User: The target is a flavodoxin family protein.

Target sequence: MKKVSIIHNSKFGNSKRIADKIAESFSGKFSISVNHMKEINPEDIADNLYGLIIATRIVSFRANSEIRKYIKKISSIRNEPIPKVAVYYTHGTKWKEHFKKTMEKTLDKTENIENVFSESLKVRVKGSKGPIIDGQEQKINDFINNLEVYLEN

Starting minibinder: QKSPEELREEIASDEEVLAQLKRALRRALNDPNPEDEEDREDRREYIRELREYIEETEAEIAALRKELAQ

Backbone model:
């Protein structure tokens, strides 16, 4: 099975809960793992990585800088491009399209990425801590299904 | 078609975001310089992003106020 890693920077568990749903849905289809970026080094996941799924919080109007650096590090270690990359976001304030532009620039400037999934999920959480605001289950499930199709092609 | 009440609520929401953006910009301008050049360049880019977001938010507020006045 192809190796897929979900790397998150969840502070209060909200983005991790979504990562766990993805991993459960992909069980038996991919060699899937979920790790906090501070719990696993880029060197330990870079080898034979087929799919990288990044779960980031929006902090001060942009994707978190530490997880953006983590992506660059994984890419710099590899001799081959990462075939598939996808991103989803958790945010405590009203979504603005600008919030994802910093991550998109990071991915564009990272040489060792072959393809980036064109769809991204944006999940509203209450305040800074959560919980995930009710009524978002369908868009989360739709994203998971579309992500599976993306990874299979 | 938005009601006058919906327009006023959007304006108030955007004004709160604008205040948050201005505070973030002030912090980015006044915080000590990072030691690493890559981090200094990231802060310069962040400052440019914040200024762009402020301008766009101000333009949105102006457009909403114009619509409300009609």
């Amino acid at each position: 099975m192809k190796k897929v890693s979900i790397i998150h920077n969840s502070k209060f568990g909200n983005s991790k809960r979504i990562a766990d749903k993805i991993a459960e849905s992909f069980s038996g289809k991919f060699s899937i793992s979920v790790n906090h970026m501070k719990e696993i080094n880029p060197e330990d996941i870079a080898d034979n990585l087929y799919g990288l799924i990044i779960a980031t919080r929006i902090v001060s109007f942009r994707a978190n800088s530490e997880i953006r650096k983590y992506i660059k590090k994984i890419s710099s270690i590899r001799n081959e491009p990462i075939p598939k990359v996808a991103v989803y976001y958790t945010h405590g304030t009203k979504w603005k399209e600008h919030f994802k532009k910093t991550m998109e620039k990071t991915l564009d400037k990272t040489e060792n990425i072959e393809n980036v999934f064109s769809e991204s999920l944006k999940v509203r959480v209450k305040g800074s801590k959560g919980p995930i605001i009710d009524g978002q289950e369908q868009k989360i499930n739709d994203f998971i299904n579309n992500l599976e199709v993306y990874l299979e092609n | 078609q938005k009601s006058p009440e919906e327009l006023r609520e959007e304006i108030a929401s955007d004004e709160e975001v604008l205040a948050q953006l201005k505070r973030a910009l002030r912090r980015a301008l006044n915080d000590p310089n990072p030691e690493d050049e890559e981090d200094r360049e990231d802060r310069r880019e962040y400052i440019r992003e914040l200024r762009e977001y402020i301008e766009e938010t101000e333009a949105e507020i102006a457009a909403l106020r114009k619509e409300l006045a009609q």

Reply: Every structure and outcome here is a computed prediction, unverified by measurement.

User: The first step is Tyr53Gln, in binder helix 2. The tyrosine rests against target Phe61 and His98 and hydrogen-bonds to the His98 backbone. What is the binding consequence?

Reply: None, as predicted. Gln53 still touches His98 but loses the other contacts, suggesting that tyrosine is dispensable here. The starting design remains the reference, the best so far, on which each step builds.

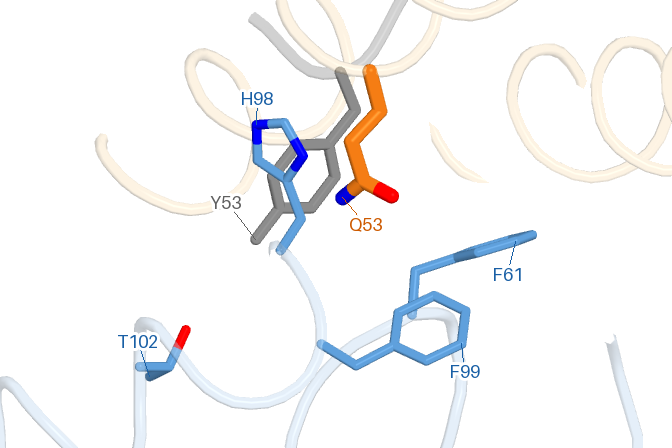
Tyr53Gln near target Phe61 and His98, with the old side chain gray, the new one orange and target residues blue. Dashes in these pictures mark polar contacts in a single prediction; a bond that most other predictions lack is treated as absent in the text.

User: Which way does binding move with Leu21Glu, Ala24Ile and Glu49Thr? Leu21 and Ala24, in helix 1, touch target Phe61; Glu49, in helix 2, pairs with target Arg62 and hydrogen-bonds to Thr102.

Reply: Sharply downward, in the prediction, with no reliable binding arrangement. Putting a charge against the Phe61 ring may be costly, but the three effects cannot be separated.

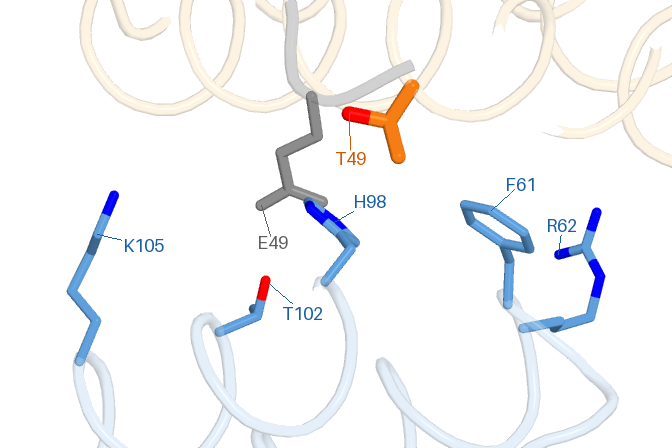
Glu49Thr with target Phe61, Arg62 and Thr102.

User: Do Glu45Arg, Glu52Val and Glu56Ala help or hurt? In helix 2, Glu45 forms a salt bridge with target Lys105, Glu52 grazes target His98, and Glu56 hydrogen-bonds to it.

Reply: They are predicted to hurt, and the binder's placement is uncertain. Removing three acids probably suits this lysine-rich surface poorly.

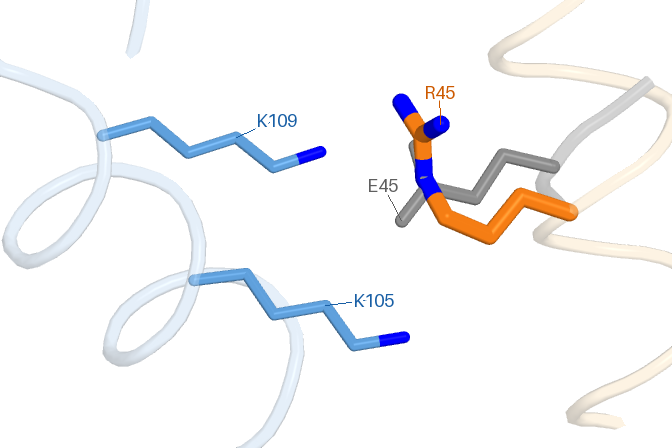
Glu45Arg with target Lys105 and Lys109.

User: Report the expected outcome of Glu49Thr, Glu56Lys and Glu60Gln. Glu49 contacts target Arg62 and Thr102, Glu56 bonds to target His98, and Glu60 pairs with target Lys96.

Reply: Likely impaired relative to the reference. The new contacts are unclear, though lost charge complementarity is again plausible.

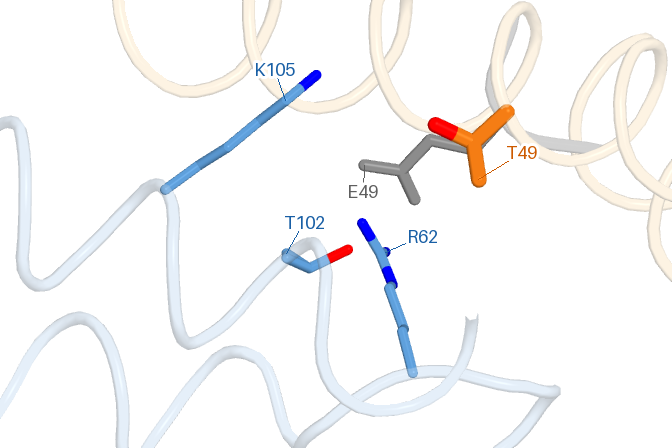
Glu49Thr with target Arg62, Thr102 and Lys105.

User: Would Val17Asn, Asp39Trp and Asp42Trp gain or lose affinity? Val17, in helix 1, brushes target Phe61. In helix 2, Asp39 pairs with target Lys69, and Asp42 with target Arg62 and Arg68.

Reply: A large loss is expected, and no dependable placement emerges. Bulky tryptophans cannot replace those salt bridges and may crowd the interface.

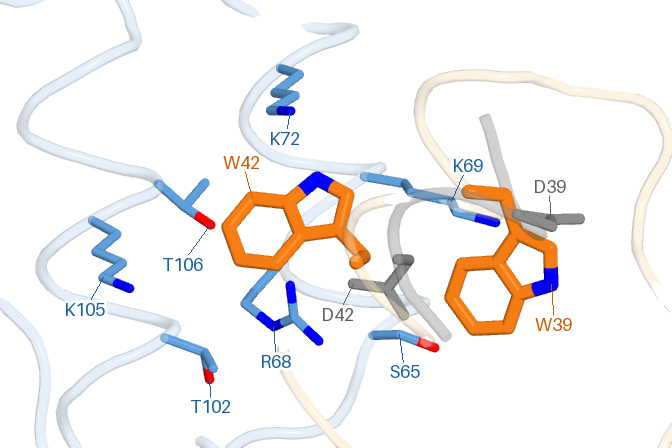
Asp42Trp and Asp39Trp with target Arg68 and Lys69.

User: I'm worried Val17Gln and Tyr46His might wreck binding. Val17 only skims target Phe61, but Tyr46 lies against target Arg62 and hydrogen-bonds to the Ser60 backbone. Should I be?

Reply: No, binding is predicted to improve, and this becomes the reference. His46 preserves both contacts. Gln17 settles against target Phe61 and hydrogen-bonds to Thr93 and the Lys94 backbone. Its longer, polar side chain probably supplies the gain, although neither substitution is tested alone.

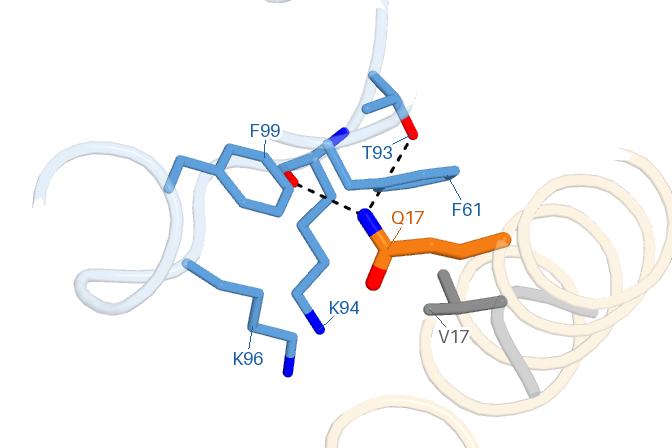
Val17Gln with target Phe61, Thr93 and Lys94.

User: Briefly, what is the consequence of Tyr53Met, replacing the ring that touches target Phe61 and His98?

Reply: A large predicted improvement, which is carried forward. Met53 nestles among target Phe61, Lys96, His98 and Phe99. Binder Glu52 and Thr57 gain hydrogen bonds to target His98 and Lys96 respectively, while binder Gln17 leaves Phe61. A flexible, nonpolar chain seems to fit this largely aromatic patch better than rigid tyrosine or polar glutamine.

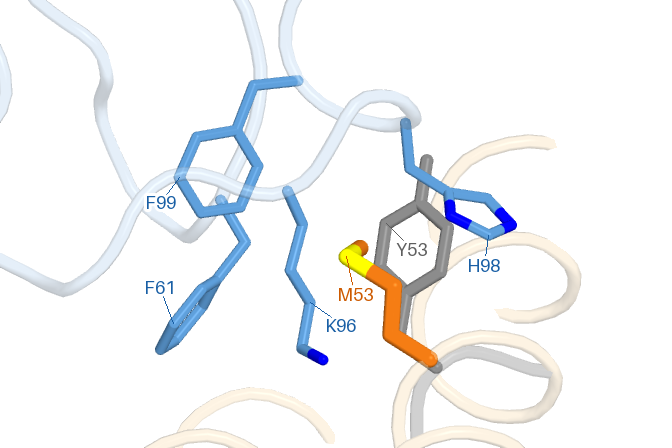
Tyr53Met with target Phe61, Lys96, His98 and Phe99.

User: Where does binding go with Gln17Tyr and Thr57Gln? Gln17 bonds to target Thr93 and Lys94 and touches Lys96, which also bonds to Thr57 in binder helix 2.

Reply: Steeply downward, as modelled. Tyr17 lies against target Phe61 and Lys96 without the hydrogen bonds, and Gln57 finds no lasting partner. Binder Gln20 also loses target Phe61 and Thr93, and binder Glu49 its bridge to Arg62. The ring's packing apparently cannot repay these losses.

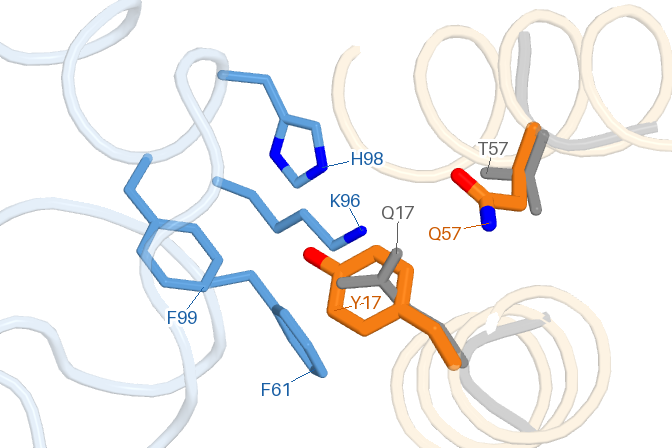
Gln17Tyr and Thr57Gln near target Phe61 and Lys96, with the old binder overlaid on the new pose.

User: Do Leu21Val, Glu38Ala and Asp42Asn help or hurt? Leu21 touches target Phe61, Glu38 in helix 2 pairs with target Lys72, and Asp42 with target Arg62 and Arg68.

Reply: They are expected to hurt badly. Val21 still reaches Phe61, but Ala38 disengages and Asn42 makes only a hydrogen bond to Arg62. The lost salt bridges probably outweigh one gained between binder Asp14 and target Lys96.

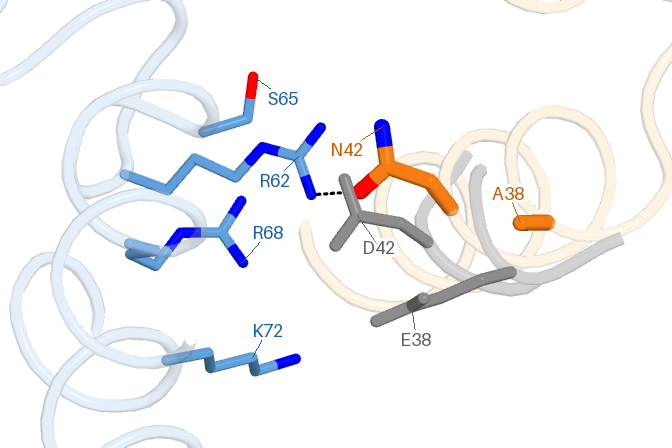
Asp42Asn and Glu38Ala with target Arg62, Arg68 and Lys72.

User: What is expected of Asp39Gln and His46Asp? Asp39 pairs with target Lys69; His46 contacts target Ser60 and Arg62.

Reply: Binding is predicted to be greatly impaired relative to the reference. Gln39 loses contact, and the binder shifts, with Asp46 meeting target Phe61, Ser65 and Lys69. Helix 2 gains other contacts, but binder Gln17 loses its hydrogen bonds and Gln20 leaves Phe61. Relocating the acid may pull the binder out of register.

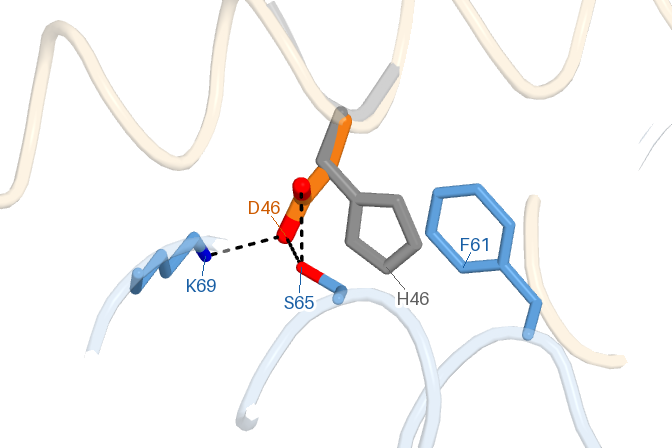
His46Asp near target Phe61, Ser65 and Lys69, with the old binder overlaid on the new pose.

User: Does Glu49Met gain or lose affinity? It replaces the acid bonded to target Arg62 and Thr102.

Reply: Likely neither; predicted affinity holds, and the reference stays. Met49 leans on target His98, perhaps offsetting the lost polar bonds. Binder Glu52 loses its bond to that histidine, and binder Gln17 leaves target Lys96.

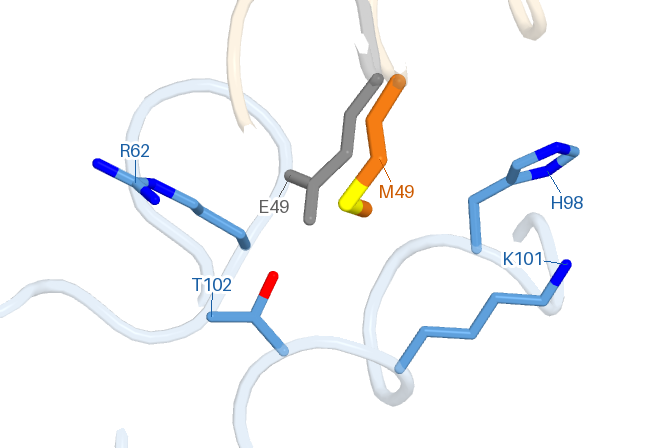
Glu49Met with target Arg62, His98 and Thr102.

User: Should I worry about Gln17Glu? The glutamine hydrogen-bonds to target Thr93 and the Lys94 backbone, and touches Lys96.

Reply: Yes, binding is predicted to worsen. Glu17 forms salt bridges with both lysines, but the hydrogen bonds disappear, as does binder Gln20's bond to Thr93. An amide can donate hydrogen bonds whereas a carboxylate cannot, which may matter more here than charge.

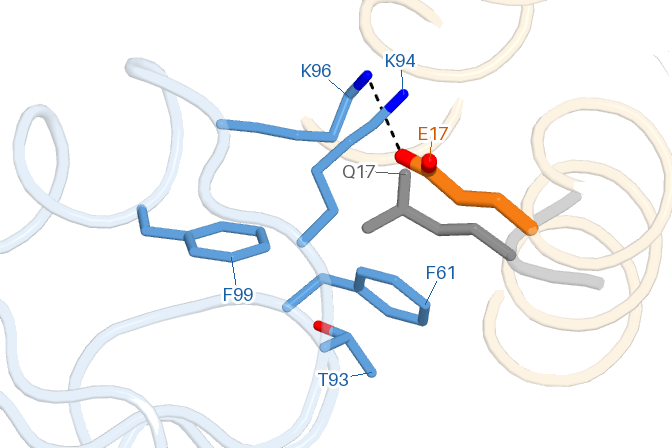
Gln17Glu with target Thr93, Lys94 and Lys96.

User: Give me a word for the effect of Glu60Asp. This helix 2 glutamate now only grazes target Lys94 and Lys96.

Reply: None is predicted, so the reference stands. Asp60 brushes Lys96, and binder Glu52 loses its bond to target His98. Shortening a peripheral side chain while keeping its charge seems to cost little.

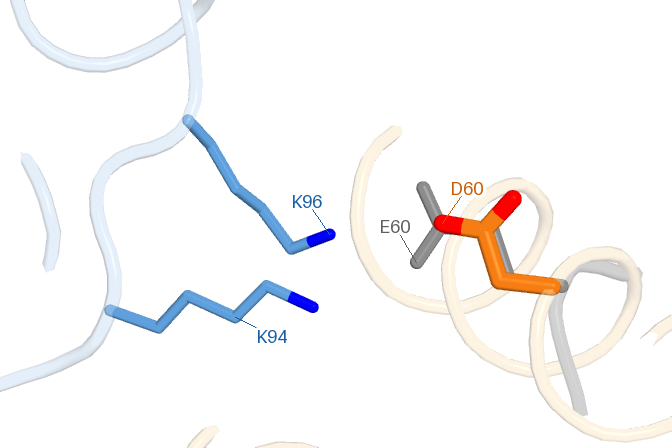
Glu60Asp with target Lys94 and Lys96.

User: Which direction with Gln17Thr, Glu52Asp and Glu60Asn? Gln17 contacts target Thr93, Lys94 and Lys96, Glu52 bonds to target His98, and Glu60 skims both lysines.

Reply: Far downward, by prediction. Thr17 scarcely reaches target Phe61 and Lys96, while Asp52 and Asn60 hold nothing steadily. Binder Gln20 loses target Thr93, and binder Met53 loses Lys96. All three replacements are shorter, so insufficient reach is a plausible cause.

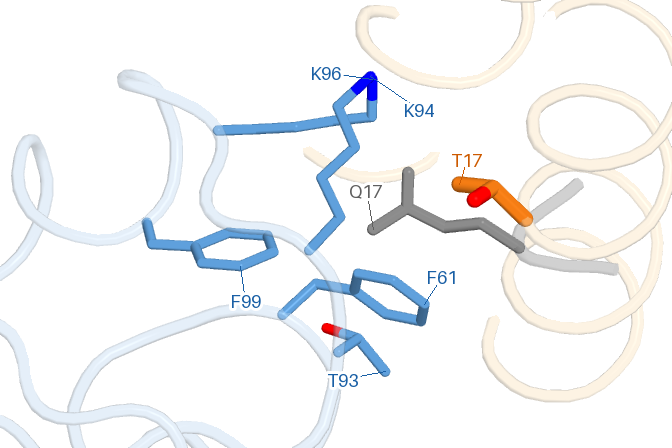
Gln17Thr with target Phe61, Thr93 and Lys96.

User: Do Ser13Glu, Ala24Thr and Glu49Met help or hurt? Ser13, in helix 1, has no stable partner, Ala24 touches target Phe61, and Glu49 bonds to target Arg62 and Thr102.

Reply: They help, according to the prediction, and all three enter the reference. Glu13 lies along target Lys94 and pairs with Arg124, Thr24 touches target Ser60 and Phe61, and Met49 meets target His98. Binder Gln17 loses target Lys96, and binder Gln20 its bond to Thr93. Since Glu49Met alone is neutral, the gain probably involves one or both of the others.

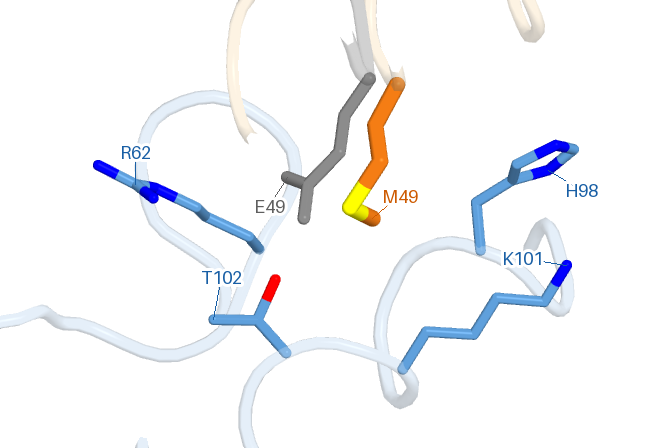
Glu49Met with target Arg62, His98 and Lys101.

User: Report the expected outcome of Gln17Asn and Glu45Gly. Gln17 bonds to target Thr93 and Lys94; Glu45 pairs with target Lys105.

Reply: Likely impaired relative to the reference. Asn17 only brushes target Phe61, Thr93 and Lys94, Gly45 loses the salt bridge, and binder Thr57 releases target Lys96. Asparagine may be too short, and glycine may also loosen the helix.

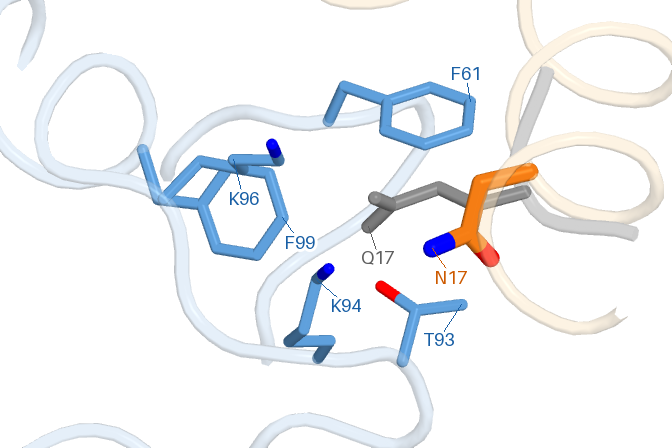
Gln17Asn with target Phe61, Thr93 and Lys94.

User: Which design comes out best, and what does this target want?

Reply: The design carrying Ser13Glu, Val17Gln, Ala24Thr, Tyr46His, Glu49Met and Tyr53Met is predicted to bind far better than the start, with a confidently modelled interface.

Final sequence: QKSPEELREEIAEDEEQLAQLKRTLRRALNDPNPEDEEDREDRREHIRMLREMIEETEAEIAALRKELAQ

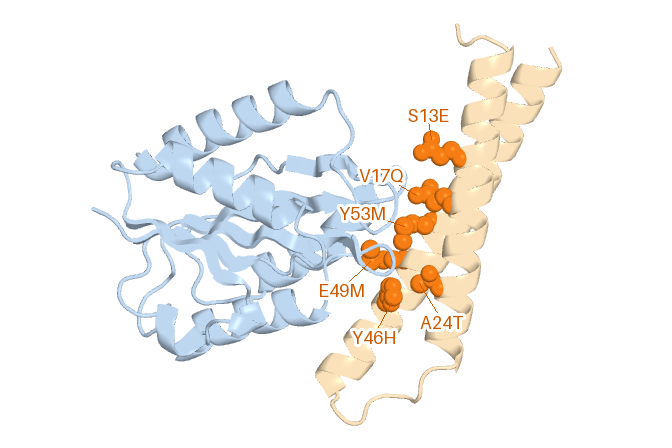
The final complex, with the target pale blue, the binder pale orange and side chains that differ from the start as orange spheres.

The predictions favor a nonpolar center bordered by acids. Binder Gln20, Leu21, Thr24, Leu50 and Met53 surround target Phe61, and methionine at 53, which also reaches target His98 and Phe99, gives the clearest single gain. Binder Glu13, Glu38, Asp39, Asp42 and Glu45 pair with the target's lysines and arginines, though their value is inferred from combined substitutions.

Binder position 17 favors glutamine, whose amide reaches target Thr93 and the Lys94 backbone. At 46, histidine or tyrosine holds target Ser60 and Arg62. Position 49 accepts glutamate or methionine, and 60 either acid.

The predictions disfavor glutamate at 17, along with combinations that put shorter or aromatic residues there, strip acids from helix 2, or introduce an acid at 21 or 46.